Student: One aspartate is the only charged side chain in a largely hydrophobic site on PilI, a type IV pili signal transduction protein from Reinekea.

The target sequence is: MSDRSPILILRELEARIRAKVVGLPEQEKISETWSGIGFRMGQHYFVSSMAEVTELLRVPAHTRLPNVKPWVLGVSNIRGRLIPIIDLNSFFAYDSTEPIRSRRILVIDHQGQPDGLVVDGVEGMQYFVADSFNEVVPELPDELKPFIVGHFVKDRKVWSRFSMKTLGDHEQFQEVAV

The starting minibinder, 66 residues long, is: SDDENLSEEEIRKKIIEGYEELKKQGVPLRTSYLYLAIVFTKKHPKIDVKKVMKWIKEYLAEKKKQ

Predicted starting complex, target first:
């Protein structure tokens, strides 16, 4: 004769009901994407938030000034706005062998100060799975590391996230005179 | 007189006038230093960004005392 306790049968049934309710499929998670403008300095790939970059331009003609930092190339009038033109490789003391014709300007506007940042090339809009962001700063020249908040890995490349806010706040970036 | 023969005091005055015009247009201070240096160095090689900054900073300090 089966000798089953009614209480144990009820507990087993409750566990099955609870497991079935808990086992119901959760709504499928929709992965968030993060997007930014991809760019290069030398052999390194970077990306900055679309919120930090207002325009992408060809490098305008400019005249070199005496007694300014070597990374200050000049000022351009872009649709009625005066925008300083900054050689970002030179700012980081990075010797680039990339073709001059590939260079582009990323326009940033930090606290009402627009600047045009010359980079070796632009890789267009880049899209990443937001949860794939890694806060570890990758191996980079030491001069770049303070501006890097982390990285993504995509297409066999390490995409270092470059903070334009940090650049705009940087004391040496603000000091244009020698 | 010719711009190339201006005294240093006349050049300083023109730089300050240029700064006030740029300020009215909403041009930030650092951009103004660079732009005014570009404009004035071509005709006045002894005027560089350091002198432009110095004169504008002195002008602004004097203005605050008033």
């Amino acid at each position: 004769m089966s000798d089953r306790s009614p209480i144990l049968i009820l507990r087993e049934l409750e566990a099955r009901i609870r497991a079935k309710v808990v086992g119901l499929p959760e709504q499928e998670k929709i992965s968030e994407t993060w997007s930014g403008i991809g760019f290069r300095m030398g052999q390194h790939y970077f990306v900055s938030s679309m919120a930090e970059v207002t325009e992408l331009l060809r490098v305008p003609a400019h005249t070199r000034l005496p007694n300014v930092k070597p990374w200050v190339l000049g000022v351009s009038n872009i649709r009625g706005r005066l925008i300083p033109i900054i050689d970002l490789n030179s700012f980081f003391a990075y010797d680039s062998t990339e073709p001059i014709r590939s260079r582009r300007i990323l326009v940033i506007d930090h606290q009402g100060q627009p600047d045009g940042l010359v980079v070796d090339g632009v890789e267009g809009m880049q899209y990443f799975v937001a949860d794939s962001f890694n806060e570890v700063v990758p191996e980079l020249p030491d001069e770049l590391k303070p501006f890097i908040v982390g990285h993504f890995v995509k297409d066999r490349k390490v995409w270092s996230r470059f903070s334009m806010k940090t650049l705009g706040d940087h004391e040496q970036f603000q000091e244009v005179a020698v | 007189s010719d711009d190339e023969n201006l005294s240093e005091e006349e050049i300083r005055k023109k730089i300050i006038e240029g700064y006030e015009e740029l300020k009215k247009q909403g041009v930030p201070l650092r951009t103004s230093y660079l732009y005014l240096a570009i404009v004035f160095t071509k005709k006045h090689p002894k005027i560089d960004v350091k002198k432009v900054m110095k004169w504008i900073k002195e002008y602004l300090a004097e203005k605050k005392k008033q």

How do they meet?

Tutor: That aspartate, target D115, forms a salt bridge with R30 in the binder's second helix. From the same helix, L34 rests against target V72, V75, P84 and V176. Binder positions 48 to 50 reach the target's loop around N67 and its tail. Every structure here is computed, and every gain, loss or lack of change is an estimate rather than a measurement. We compare each mutant with the template, meaning the best design so far, and all swaps are in the binder.

Student: What does L34A+K42Q+D48E do?

Tutor: Computed binding goes down sharply, and the mutant cannot be placed reliably on the target. Alanine shortens the leucine in that hydrophobic patch, while glutamate lengthens D48, which hydrogen-bonds to target N67. K42 has no stable contact to lose. The leucine is a plausible cause, but the swaps aren't separated.

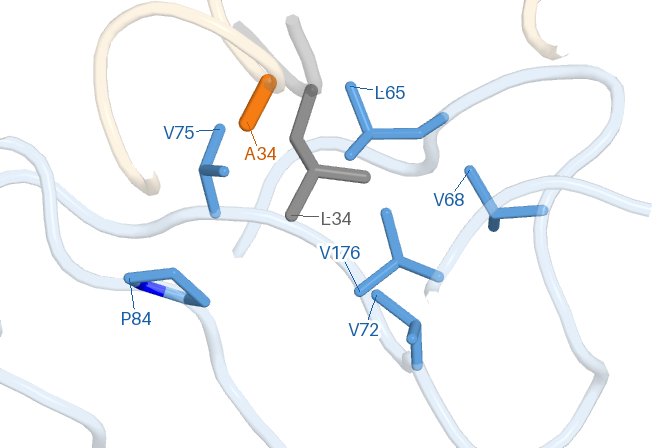
L34A beside target L65, V68, V72, V75, P84 and V176, with the old side chain gray, the new one orange and target residues blue. In every panel, a dashed line is a polar contact in that particular model; some don't hold up in repeat predictions, and the text doesn't count them.

Student: And V27R+R30E+Y35Q?

Tutor: Predicted affinity decreases greatly, again with no dependable bound arrangement. R30E puts a negative charge where arginine pairs with target D115, so repulsion is likely. The other swaps make two neighbours of target L82 more polar, which may contribute.

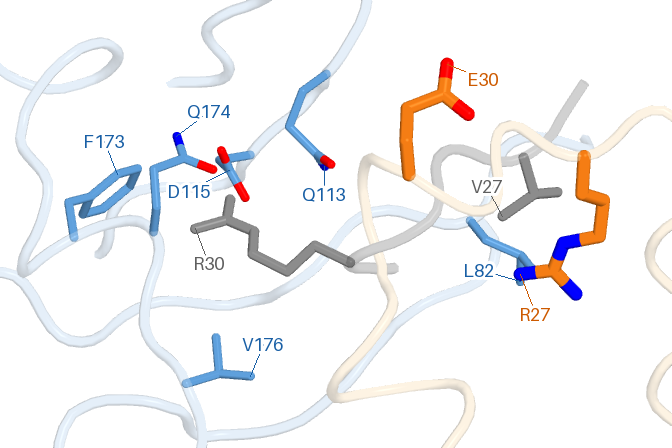
R30E and V27R, laid onto the template's pose, near target L82, Q113, D115 and Q174.

Student: What about V49I, in the third helix?

Tutor: It is predicted to improve binding. Isoleucine keeps valine's contacts with target V68 and A177 and also reaches N67. Its extra carbon probably fills the space between the target's loop and tail better. This mutant becomes the template.

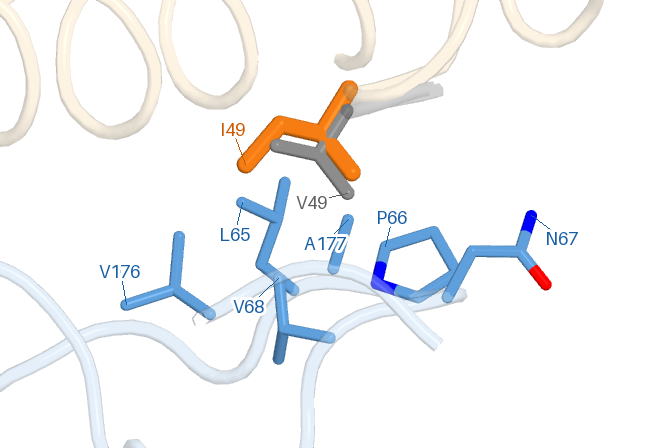
V49I beside target N67, V68 and A177.

Student: Next door, what happens with K50E?

Tutor: Predicted binding is reduced. Lysine lies against target V178 and hydrogen-bonds to its backbone, whereas glutamate only grazes A177 and V178. A carboxylate cannot donate that bond, which may explain the loss.

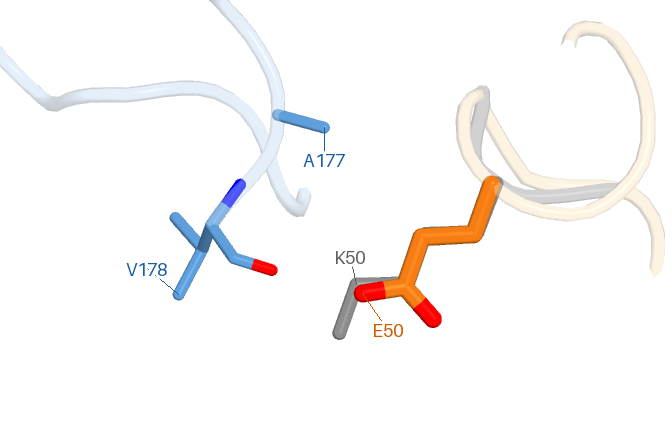
K50E beside target A177 and V178.

Student: How does L22Y fare, in the first helix?

Tutor: Computed binding goes down. Leucine just brushes target L82, and tyrosine finds no lasting partner. Binder Y35 gains contact with target V75, but R30's contact and T31's hydrogen bond with target Q113 disappear. Perhaps the larger ring nudges the second helix.

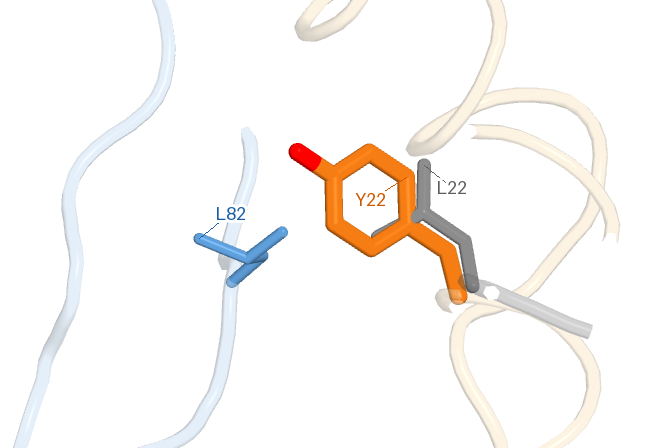
L22Y near target L82.

Student: And H44F?

Tutor: Predicted binding is essentially unchanged. Neither side chain at this loop position holds a contact with the target, and the template keeps histidine.

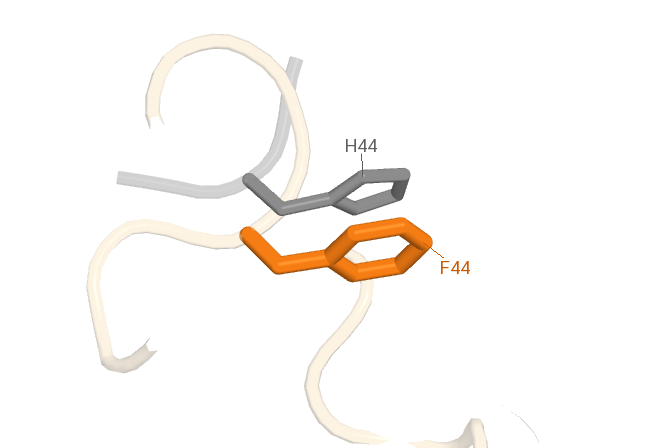
H44F, with no target residue close enough to be drawn.

Student: What does P28K do, in the loop before the second helix?

Tutor: Predicted affinity stays about level. Proline touches target Q113, and lysine adds G112, but binder T31 loses its hydrogen bond to Q113. The changes may offset each other, and the swap is not kept.

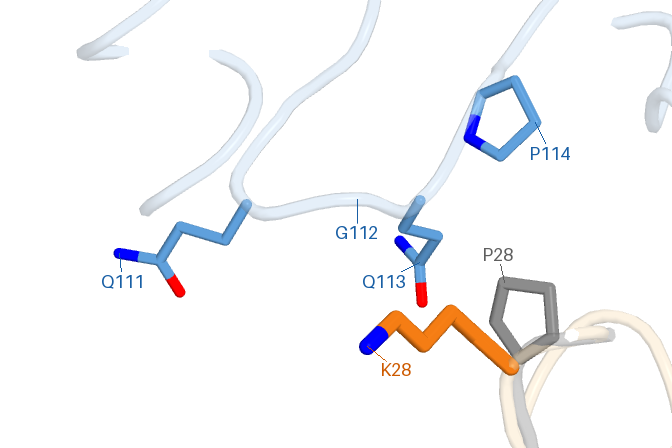
P28K beside target Q111, G112, Q113 and P114.

Student: What about I38G, within the second helix?

Tutor: Computed binding goes up, making this the new template. Isoleucine sits against target L65 and V75, while glycine hardly reaches L65, and binder A37 loses its L65 contact too. The contacts don't explain the gain, and glycine usually destabilizes helices.

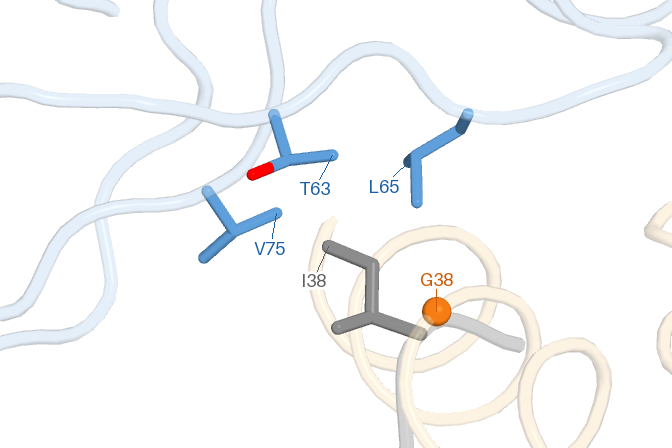
I38G near target T63, L65 and V75.

Student: And P28K on this template?

Tutor: Again, computed binding holds about steady. Lysine adds target G112 while T31's bond to target Q113 goes. Binder R30 also gains a hydrogen bond to the backbone of target Q174, but the template stays as it is.

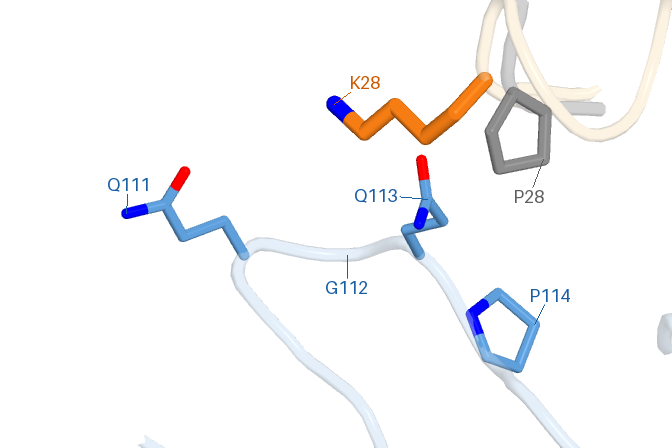
P28K alongside target residues Q111 to P114.

Student: What happens with I15V+P28K+T41N?

Tutor: Predicted affinity increases, and all three swaps enter the template. The contact changes match those of P28K alone. Position 15, in the first helix, has no steady target partner either way, and N41, in the second, touches target P66 as threonine does. Since P28K alone is neutral, the other swaps or the combination presumably matter, though the contacts don't show how.

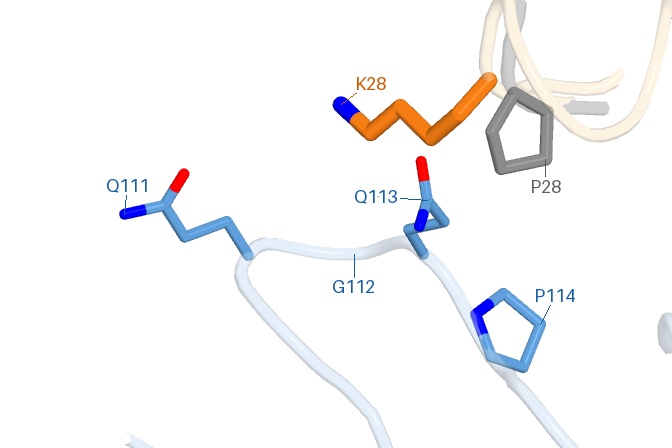
P28K with target Q111, G112, Q113 and P114.

Student: How about R30W+L34A+Y35A?

Tutor: This mutant is predicted to impair binding severely, and no trustworthy pose emerges. Tryptophan cannot reproduce R30's salt bridge to target D115. The alanines remove most of L34, which now also touches target V68, and Y35, which covers target V75 and L82. No single swap can take the blame.

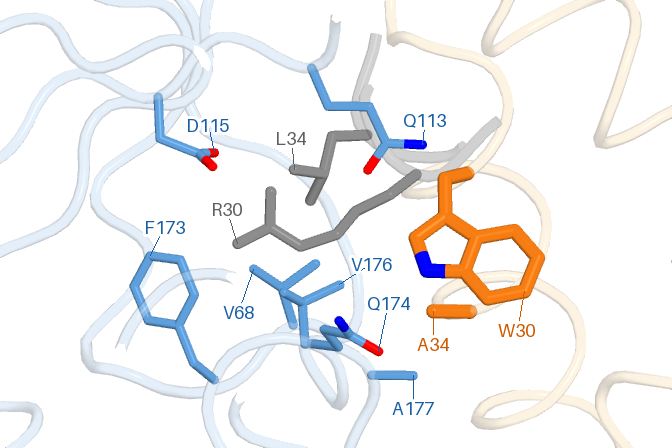
R30W and L34A near target V68, D115, F173, Q174 and V176.

Student: What does I49A do?

Tutor: Computed binding goes down steeply. Alanine retains target A177 but loses N67 and V68. Binder D48, K50 and R30 also lose hydrogen bonds to target N67, V178 and Q174 respectively, although binder Y33 picks up target V176. Together with V49I, this suggests that hydrophobic bulk here steadies the surrounding polar contacts.

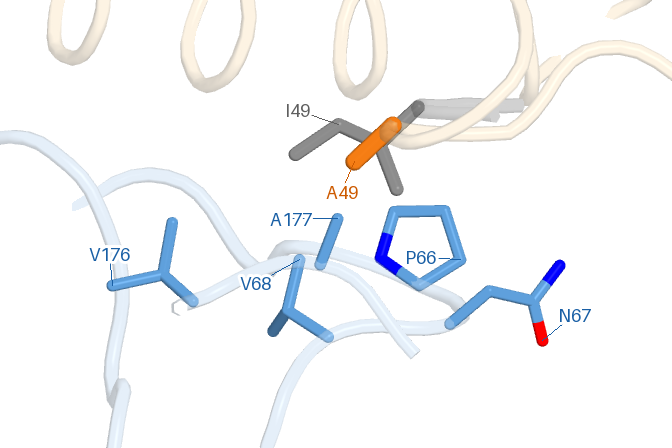
I49A beside target N67, V68 and A177.

Student: And V27L+Y35G+D48Y?

Tutor: Predicted binding is greatly reduced. Loop position 27 trades a glancing touch on target L82 for contact with P114. Glycine gives up target V75 and most of the L82 contact, and Y48 lacks aspartate's hydrogen bond to target N67. Elsewhere, binder K28 gains contacts, R30 exchanges one for another, and T31 and L34 lose some.

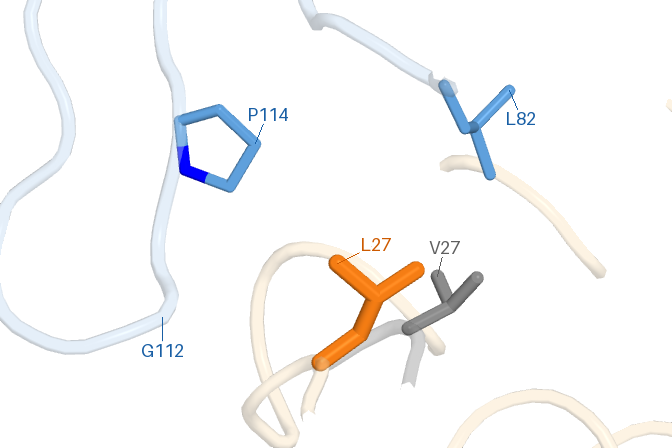
V27L near target L82, G112 and P114.

Student: What about Y35V alone?

Tutor: There is no real change in predicted affinity, so tyrosine stays. Valine keeps target L82 but loses V75. Binder K28 gains target Q111 and a backbone bond with G112, R30 trades its Q174 bond for packing against F173, and T31 and L34 lose target L82 and V72 respectively. Those same shifts occur in the preceding mutant, so its decline more likely comes from the local effects of L27, G35 or Y48.

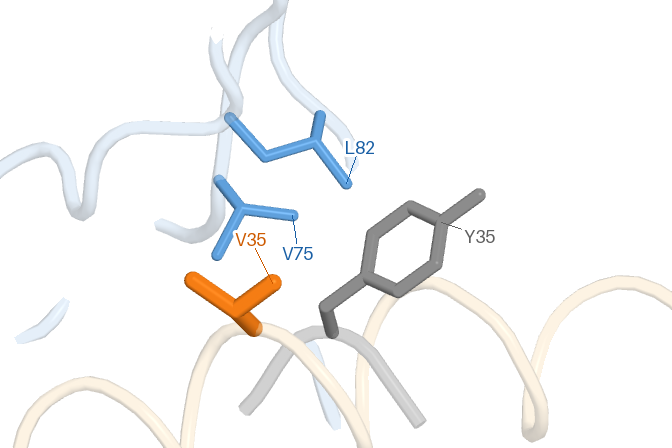
Y35V beside target V75 and L82.

Student: How does R30Y fare?

Tutor: Predicted affinity decreases by a wide margin. Tyrosine hydrogen-bonds to target D115 and still touches Q174 and V176, but lacks arginine's salt bridge and its bonds to the F173 and Q174 backbone. Binder K28 leaves target G112 to pair with D115, binder G26 bonds to target Q113, and L34 loses target P84. Apparently a charge supplied from elsewhere cannot replace arginine's combination of charge, reach and hydrogen bonding.

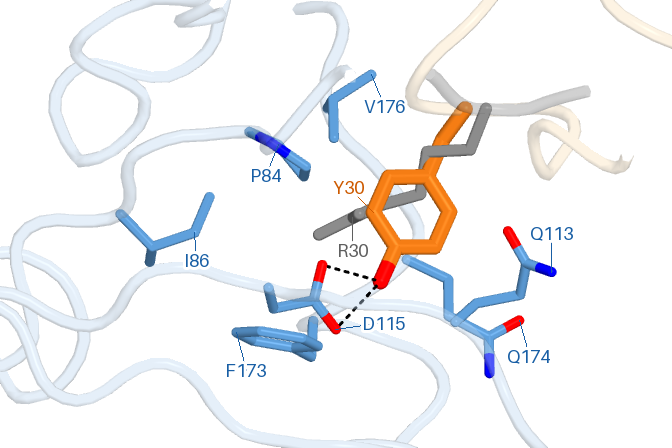
R30Y among target P84, Q113, D115, F173, Q174 and V176.

Student: Which design comes out best?

Tutor: The template carrying I15V+P28K+I38G+T41N+V49I, with a confidently modelled interface and predicted binding far above that of the start.

Its sequence is: SDDENLSEEEIRKKVIEGYEELKKQGVKLRTSYLYLAGVFNKKHPKIDIKKVMKWIKEYLAEKKKQ

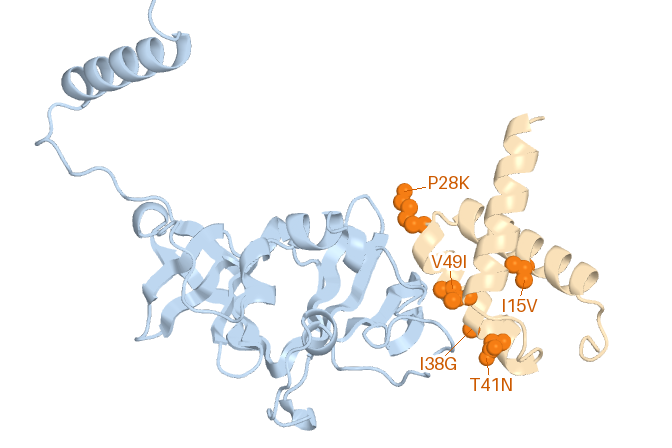
The whole final complex, with the target pale blue, the binder pale orange and side chains that differ from the start as orange spheres.

Student: So what does this target want from a binder?

Tutor: The predictions favor arginine at binder position 30, pairing with target D115 and bonding to nearby backbone, and isoleucine at 49, between target V68 and A177. Lysine suits 50, where it bonds to the target's tail. The best design also keeps L34 in the hydrophobic patch and D48 bonded to target N67, though the evidence for both comes from combined swaps. Position 35 accepts tyrosine or valine against target L82, 28 accepts proline or lysine, and 38 does better with glycine than isoleucine.

The predictions argue against tyrosine at 22 or 30, alanine at 49, glutamate at 50, and stripping several of the second helix's interface side chains at once.